The starting design was a 113-residue nanobody that sat against a largely helical surface of its target, an ACB domain-containing protein from flowering plants (Mesangiospermae). All structures and binding effects described here were predicted computationally, and none was measured in an experiment.

Target sequence: MGLKEDFEEYAEKAKALPETQSTSNEDKLILYGLFKHATVGVANTARPGMCNMRERAKWDAWEAVKDKSKEEAMNDYITKVKQLQEEAAAAGAC

Starting nanobody: DVQLQASGGGSVQAGGSLRLSCVASQNISRSYYIGWYRQVPGSQRERVALIFYRLIFYAGSVEGRFTISRDNAKNSIYLQMNNLKPEDSAVYYCRALYSGSYWGQGTQVTVSS

In silico complex, binder last:
Amino acid sequence: MGLKEDFEEYAEKAKALPETQSTSNEDKLILYGLFKHATVGVANTARPGMCNMRERAKWDAWEAVKDKSKEEAMNDYITKVKQLQEEAAAAGAC
Amino acid sequence: DVQLQASGGGSVQAGGSLRLSCVASQNISRSYYIGWYRQVPGSQRERVALIFYRLIFYAGSVEGRFTISRDNAKNSIYLQMNNLKPEDSAVYYCRALYSGSYWGQGTQVTVSS
Repeated sequence: MGLKEDFEEYAEKAKALPETQSTSNEDKLILYGLFKHATVGVANTARPGMCNMRERAKWDAWEAVKDKSKEEAMNDYITKVKQLQEEAAAAGAC
Repeated sequence: DVQLQASGGGSVQAGGSLRLSCVASQNISRSYYIGWYRQVPGSQRERVALIFYRLIFYAGSVEGRFTISRDNAKNSIYLQMNNLKPEDSAVYYCRALYSGSYWGQGTQVTVSS
């Protein structure tokens, strides 16, 4: 299995994470930013205006990854999903 | 194979300050996620501060009082804790994500009323 296939596997596993108390808004932003960079690359849209602070936060998370390769973002995404799975298990509910 | 060495805990009076330090065995600039967590016995660990690349987030309970930072030249992560309250008493852990997740050993912070 290659890196892209591993990334896709963990992207599927990540869909279960929002159902736990251990997944914060910040963790969701982190996953979003890594996923967008892994799939699209450097942020290629204008930063959203202040009338939509949620979309600005998502864009900022995406742009934060800009100095990394797509492959690095894939690896970081996989590591982050694993971390969140471990935290959900430690919380006793997973 | 990353080792994190935490220090700086201790006892202080309410309203006091402490600075926690965490030294990494590998170049901290390679980490995309650096955080401080705390745990009270019988509870799960709570994230109090984190750095994601150049973005910084704080838990609401500590915002305005705690400051996370890092010094890449010293391979160090810091948590400056000001205006400490008894409810801040906990074991504090640093964490860094590289290719895996790594924790420092805990350092006890005790705040007396």

Residues are numbered sequentially along each chain, with no antibody numbering scheme. The nanobody's CDR2 covered a mostly nonpolar patch, laying Phe52, Tyr53 and Leu55 across target Ile30, Leu34, Ala61, Ala64 and Val65, with Phe57 alongside at target Glu26 and Leu29. In CDR1, Tyr32 met target Asp76 and Lys80, and Tyr33 met target Ile30. In CDR3, Arg95 and Leu97 rested against target Gln83. Salt bridges joined binder Arg47, Arg54 and Arg95 to target Asp27, Glu63 and Glu87, respectively.

Design 1 made the change Tyr33His, replacing the CDR1 ring that lay against target Ile30. This was predicted to improve binding, and the design became the running best. His33 left Ile30 to lean on target Lys80 and hydrogen-bond to it, while binder Phe57 lost touch with target Leu29. An uncharged histidine can accept a hydrogen bond from lysine, which probably suited this position better than a nonpolar contact.

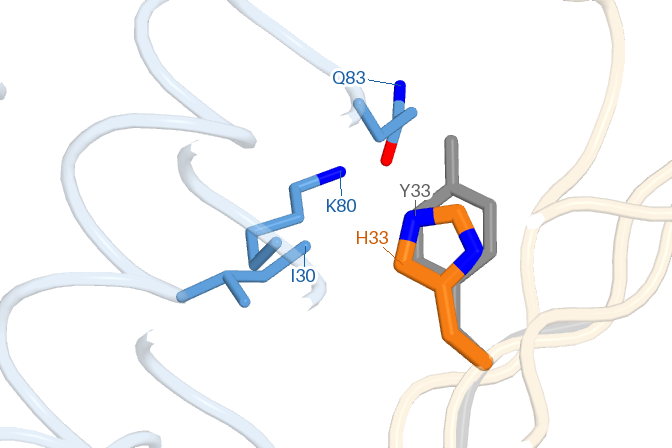
Tyr33His near target Ile30, Lys80 and Gln83, with the old side chain gray, the new one orange and target residues blue. Throughout, dashed lines are the polar contacts of just the one model drawn; the text goes by what most predictions agree on, which may be fewer bonds.

Design 2 carried Tyr32Arg + Tyr53Arg + Arg54Asn. Tyr32 had hydrogen-bonded to the target backbone at Asp76 and Lys80, and Arg54 at Glu63. Tyr53 had nestled among target Leu34, Ala64, Val65 and Lys68 and hydrogen-bonded to Asp76. Predicted binding was greatly reduced. The nanobody could not be placed reliably, leaving its new contacts unknown, though a charge at position 53 may have been a poor match for the nonpolar patch.

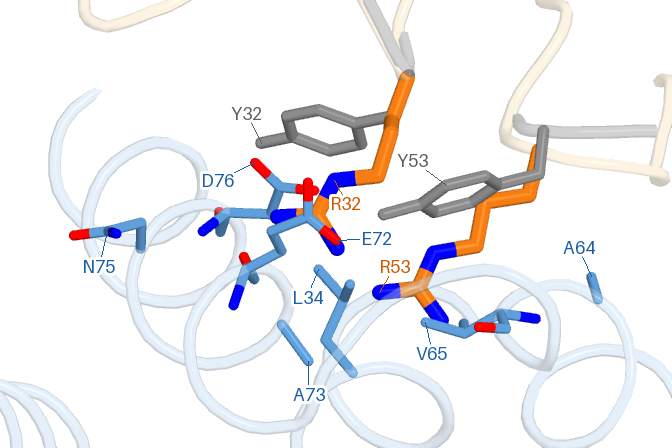
Tyr53Arg and Tyr32Arg laid onto the earlier design's pose, with target Leu34, Ala64, Val65, Glu72 and Asp76 among the residues drawn.

Design 3, Tyr53His + Ser99Asn, altered the same CDR2 tyrosine along with a CDR3 serine that grazed target Thr79. It ranked far lower than the running best. His53 stayed against target Ala64, Val65 and Lys68 but lost Leu34 and the hydrogen bond to Asp76. Asn99 had no lasting contact, and binder Leu97 slipped off target Gln83. The smaller ring's shorter reach may have contributed, but the changes were not separated.

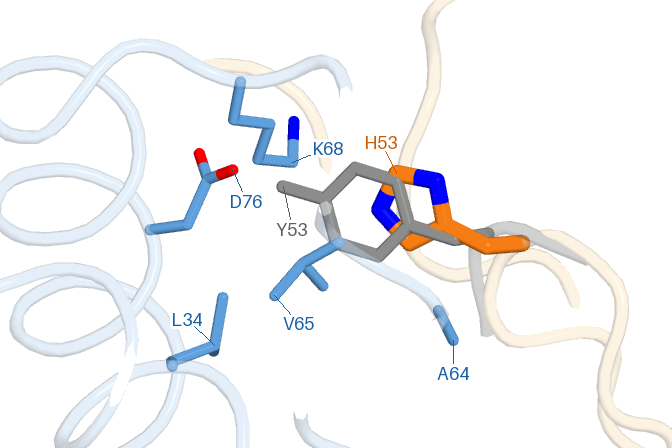
Tyr53His with target Leu34, Ala64, Val65, Lys68 and Asp76.

In design 4, Tyr32Leu + His33Tyr replaced the tyrosine bonded to the target backbone and the histidine bonded to target Lys80. The pair was predicted to impair binding. Leu32 settled against target Asp76 and Thr79, Tyr33 returned to target Ile30, and binder Phe52 lost target Ala61. Giving up the hydrogen bonds at both CDR1 positions plausibly cost more than the new packing supplied.

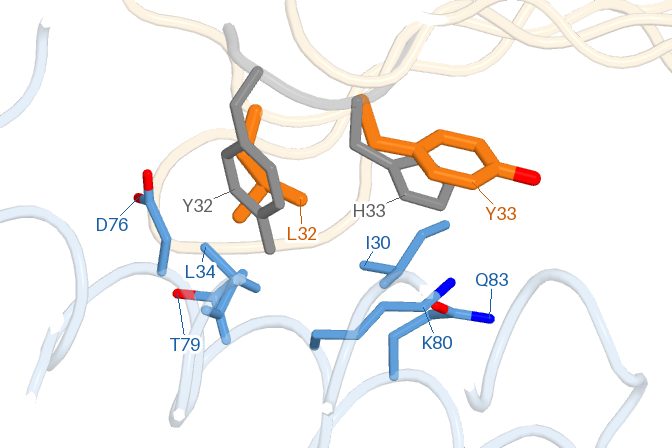
Tyr32Leu and His33Tyr with target Ile30, Leu34, Asp76, Thr79, Lys80 and Gln83.

Design 5 combined Phe52Tyr + Leu97Pro + Ser99Asp. Phe52 had covered target Ile30, Leu34, Ala61 and Val65, Leu97 had lain along target Thr79, Lys80 and Gln83, and Ser99 had brushed Thr79. The set was predicted to destabilize the complex severely. Tyr52 traded target Leu34 for Ala64 and hydrogen-bonded to the Ala61 backbone, and binder His33 gained a bond to target Gln83. Pro97 and Asp99 only skimmed the surface, so lost CDR3 packing, or proline's constraint on the loop, may have outweighed the added bonds.

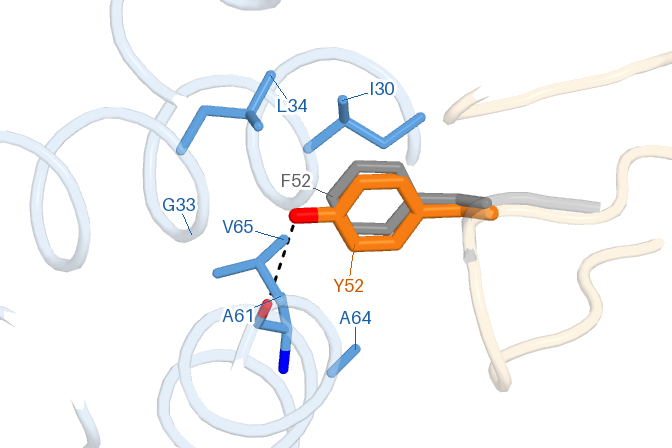
Phe52Tyr among target Ile30, Gly33, Leu34, Ala61, Ala64 and Val65.

Design 6 was His33Tyr + Ile34Met + Gly100Ser. His33 had held target Lys80, Ile34 had no regular target partner, and Gly100 had lightly touched target Thr79. Predicted binding was reduced. Tyr33 again moved to target Ile30, while Met34 and Ser100 added no contacts. Binder Tyr32 and Phe57 picked up target Thr79 and Leu29, respectively. Loss of the histidine's bond to Lys80 was a likely cause, in line with design 1.

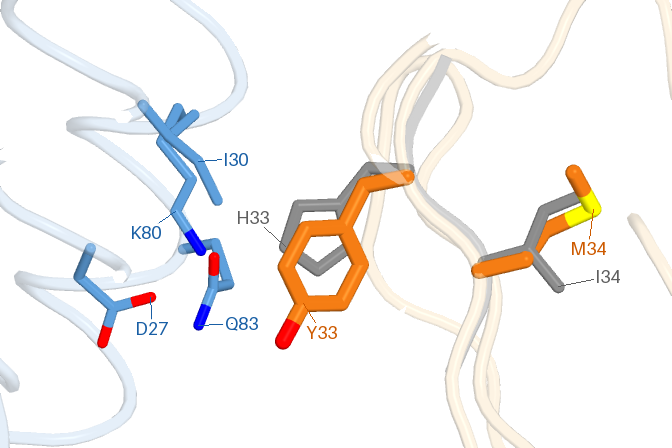
His33Tyr and Ile34Met with target Asp27, Ile30, Lys80 and Gln83.

Design 7 introduced Tyr53Asn + Leu55Gly + Leu97Lys. Tyr53 had linked the target's nonpolar patch to Asp76, Leu55 had covered target Asp60, Ala61 and Ala64, and Leu97 had met target Thr79, Lys80 and Gln83. These changes were predicted to be very harmful, and no dependable binding arrangement emerged. Removing so much hydrophobic surface at once probably left too little to seat the loops.

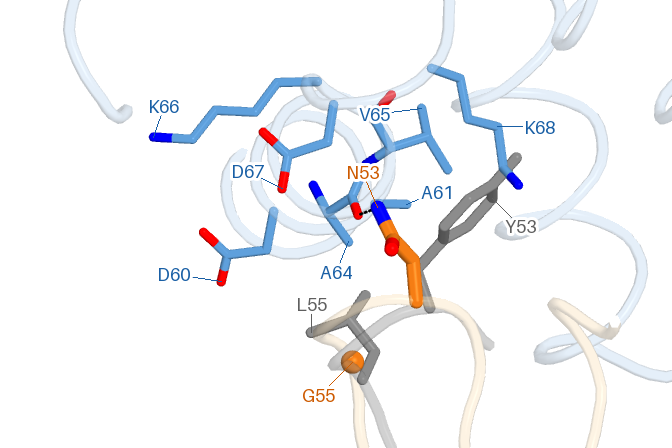
Tyr53Asn and Leu55Gly with target residues including Asp60, Ala61, Ala64, Val65 and Lys68.

Design 8 tested Arg54Val + Arg95Thr + Ser99Gln. Arg54 had touched target Ala64 and bonded to the Glu63 backbone, close to the like charge of Lys66. Arg95 had contacted target Gln83 and paired with Glu87, and Ser99 had grazed target Thr79. The design ranked lower, leaving design 1 as the running best. None of the new side chains kept a stable contact, although binder Tyr37 gained a hydrogen bond to target Glu87. The cost could not be assigned to any one change.

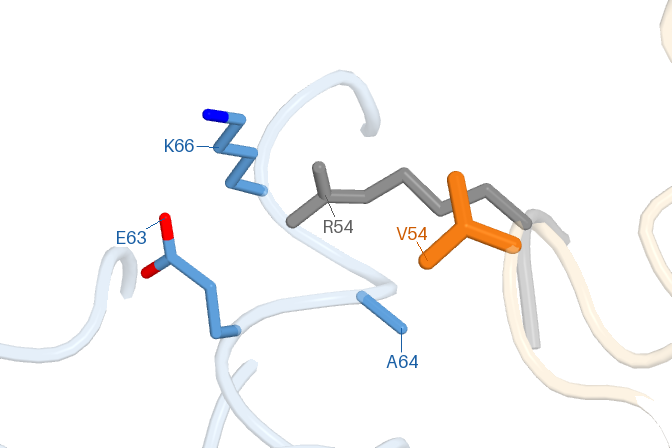
Arg54Val beside target Glu63, Ala64 and Lys66.

Design 9 brought together Tyr32Leu + Tyr53His + Ser99Asn, replacing both tyrosines that hydrogen-bonded to target Asp76 and the serine near target Thr79. Predicted binding was improved, and all three changes joined His33 in the running best. Leu32 lay against target Asp76 and Thr79, His53 against target Ala64, Val65 and Lys68, and Asn99 just reached Thr79. Binder Phe52 lost target Leu34 and Ala61.

Only Tyr32Leu distinguished this from design 3, so leucine turned a large predicted loss into a gain in this setting. The contacts did not show why. Positions 32 and 53 had shared a target partner, and perhaps shrinking both let the loops settle in a way that shrinking either did not.

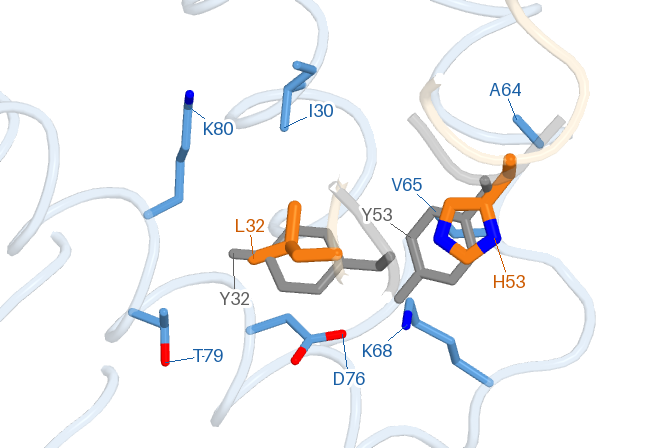
Tyr53His and Tyr32Leu with target Ile30, Ala64, Val65, Lys68, Asp76, Thr79 and Lys80.

Design 10 applied Phe52Leu + Tyr98Trp. Phe52 had by then been resting on target Ile30 and Val65, while Tyr98 had made only glancing contact with target Thr79. The pair was predicted to impair binding sharply. Leu52 kept Ile30 but exchanged Val65 for target Ala64, and Trp98 remained peripheral. Binder Leu32, His33 and His53 each lost some packing, suggesting that the phenyl ring had helped seat its neighbors, although the bulkier tryptophan could also have disturbed them.

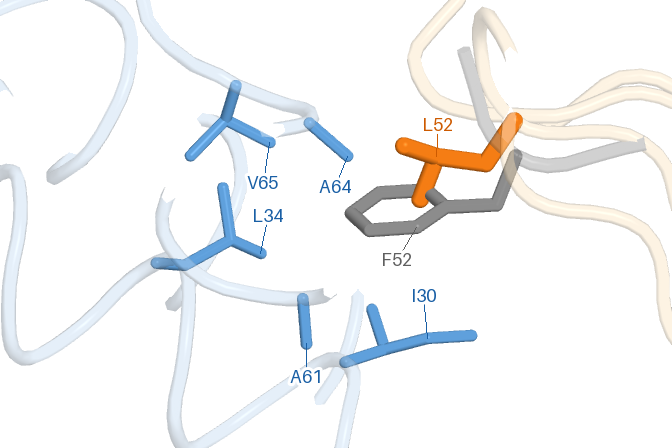
Phe52Leu among target Ile30, Leu34, Ala61, Ala64 and Val65.

Design 11 made the lone change Gly100Ser, at a CDR3 glycine that brushed target Thr79. Predicted binding was essentially unchanged, and design 9 remained the running best. Ser100 made no persistent contact, so the edge of the interface apparently had room for a small side chain.

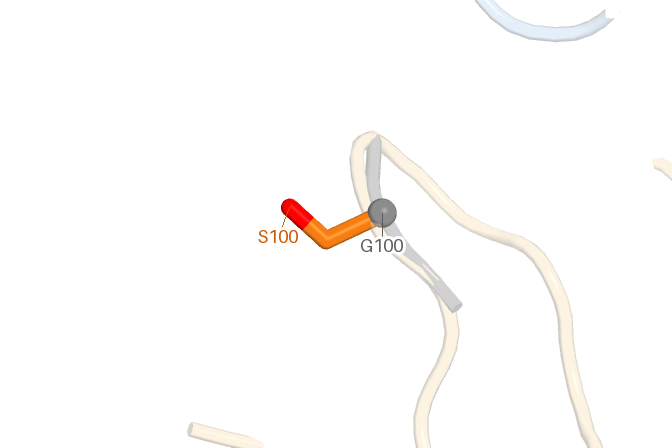
Gly100Ser, with no target residue close enough to be drawn.

Design 12 carried His33Asn + Phe52Trp + Arg95Phe. On the target, His33 had engaged Lys80, Phe52 had met Ile30 and Val65, and Arg95 had reached Gln83 and Glu87. It ranked much lower. Asn33 kept the hydrogen bond to Lys80 without the packing, and Phe95 kept Gln83 without the salt bridge. Trp52 added target Leu34 and Ala61, binder Tyr37 bonded to target Glu87, and binder Leu55 lost target Asp60. The larger ring may have shifted CDR2, or the lost histidine packing may have mattered.

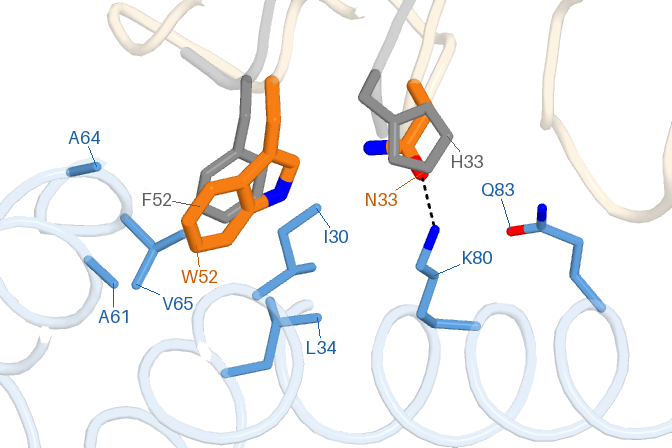
Phe52Trp and His33Asn with target Ile30, Leu34, Ala61, Ala64, Val65, Lys80 and Gln83.

In design 13, His53Phe + Asn99Val replaced the histidine lying on target Ala64, Val65 and Lys68 and the asparagine grazing target Thr79. This was predicted to destabilize the complex greatly. Both new residues kept the same partners. Binder Arg30 gained a backbone hydrogen bond with target Lys68 and a salt bridge to Glu72, and binder Leu32 shifted from target Thr79 to Lys80. These contacts did not explain the drop, though position 53 may have preferred a ring with a polar group.

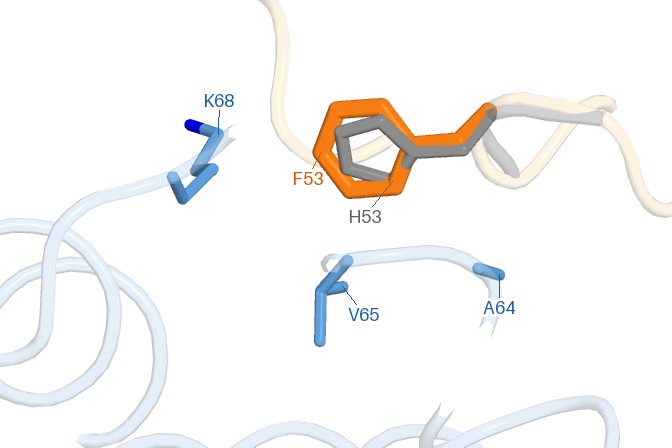
His53Phe against target Ala64, Val65 and Lys68.

Design 14 was Arg95Val + Gly100Ser. Arg95 had leaned on target Gln83 and formed the salt bridge to Glu87, while Gly100 had skimmed target Thr79. The pair was predicted to be helpful, and both changes entered the running best. Neither new residue held a steady target contact. Since Gly100Ser alone had been neutral, the gain probably came from Val95, for reasons the contacts did not reveal. Valine favors β-strands and may have steadied the base of CDR3. Threonine and phenylalanine had appeared here only alongside other changes that could have masked their effects.

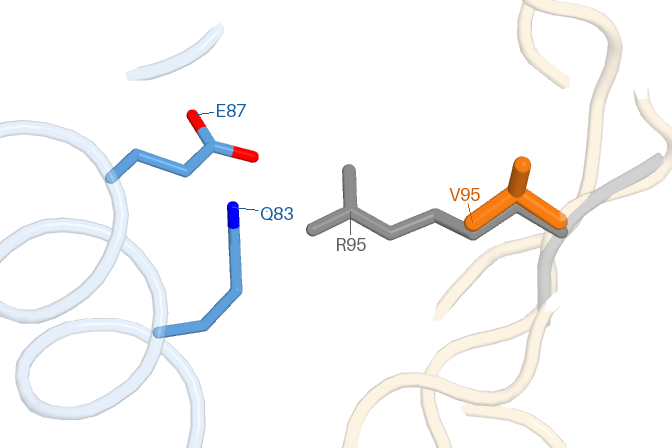
Arg95Val near target Gln83 and Glu87.

Design 15 tried Arg30Ser + Leu32Tyr. Arg30 had no consistent target partner in the running best, and Leu32 had rested on target Asp76 and Thr79. Predicted binding was strongly reduced. Tyr32 regained its bond to the Asp76 backbone but lost Thr79, and Ser30 stayed unengaged. Binder Gln44 and Phe52 gained target Ala91 and Leu34, respectively, while binder Phe57 lost target Leu29. The result fitted the idea that His53 needed Leu32 as a companion, although a role for Arg30 could not be excluded.

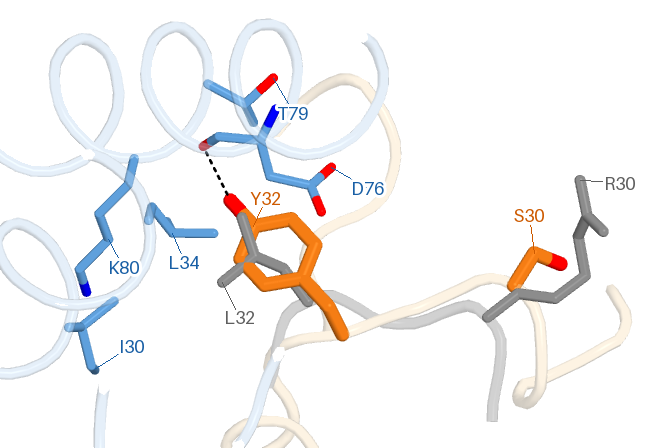
Leu32Tyr and Arg30Ser with target Ile30, Leu34, Asp76, Thr79 and Lys80.

Design 16 introduced Leu50Phe + Ser101Asp, at residues that had faintly touched target Ile30 and Gln83, respectively. It ranked far lower than the running best. Phe50 found no stable contact, and Asp101 sat close to target Glu87. Binder Leu32 moved from target Thr79 to Leu34 and Lys80, and binder Phe57 lost target Leu29. Repulsion between the carboxylates was a plausible cause, as was displacement by the larger ring.

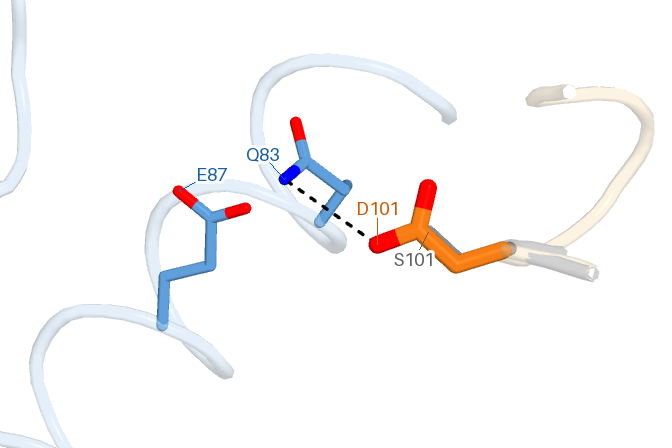
Ser101Asp near target Gln83 and Glu87.

The best design overall was design 14, which carried Tyr32Leu + Tyr33His + Tyr53His + Arg95Val + Ser99Asn + Gly100Ser. It ranked far higher than the starting nanobody, and its interface was predicted with confidence.

Final nanobody: DVQLQASGGGSVQAGGSLRLSCVASQNISRSLHIGWYRQVPGSQRERVALIFHRLIFYAGSVEGRFTISRDNAKNSIYLQMNNLKPEDSAVYYCVALYNSSYWGQGTQVTVSS

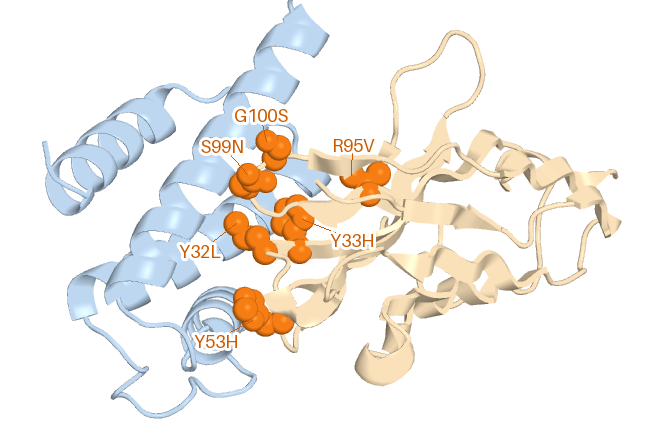
The whole final complex, with the target pale blue, the binder pale orange and side chains that differ from the start shown as orange spheres.

The predictions favored a binder that covered the target's nonpolar patch with CDR2: phenylalanine at 52 on target Ile30 and Val65, a polar ring at 53 against target Ala64, Val65 and Lys68, and leucine at 55 over target Asp60, Ala61 and Ala64. Along the target helix bearing Asp76, Thr79, Lys80 and Gln83, they favored leucines at binder positions 32 and 97 and a histidine at 33 that both touched and hydrogen-bonded to Lys80. His53 was favored only in the company of Leu32, so those positions are best judged together. Valine was preferred at 95 even at the cost of a salt bridge. Binder Phe57, on target Glu26, Leu29 and Ile30, and binder Arg47, paired with target Asp27, also carried the interface but were never varied.

The predictions argued against returning tyrosine to binder position 33, resizing Phe52, stripping hydrophobic side chains from 55 and 97, and placing an acid near target Glu87. Apart from the preference at 33, these cautions came from designs with several changes and remained tentative.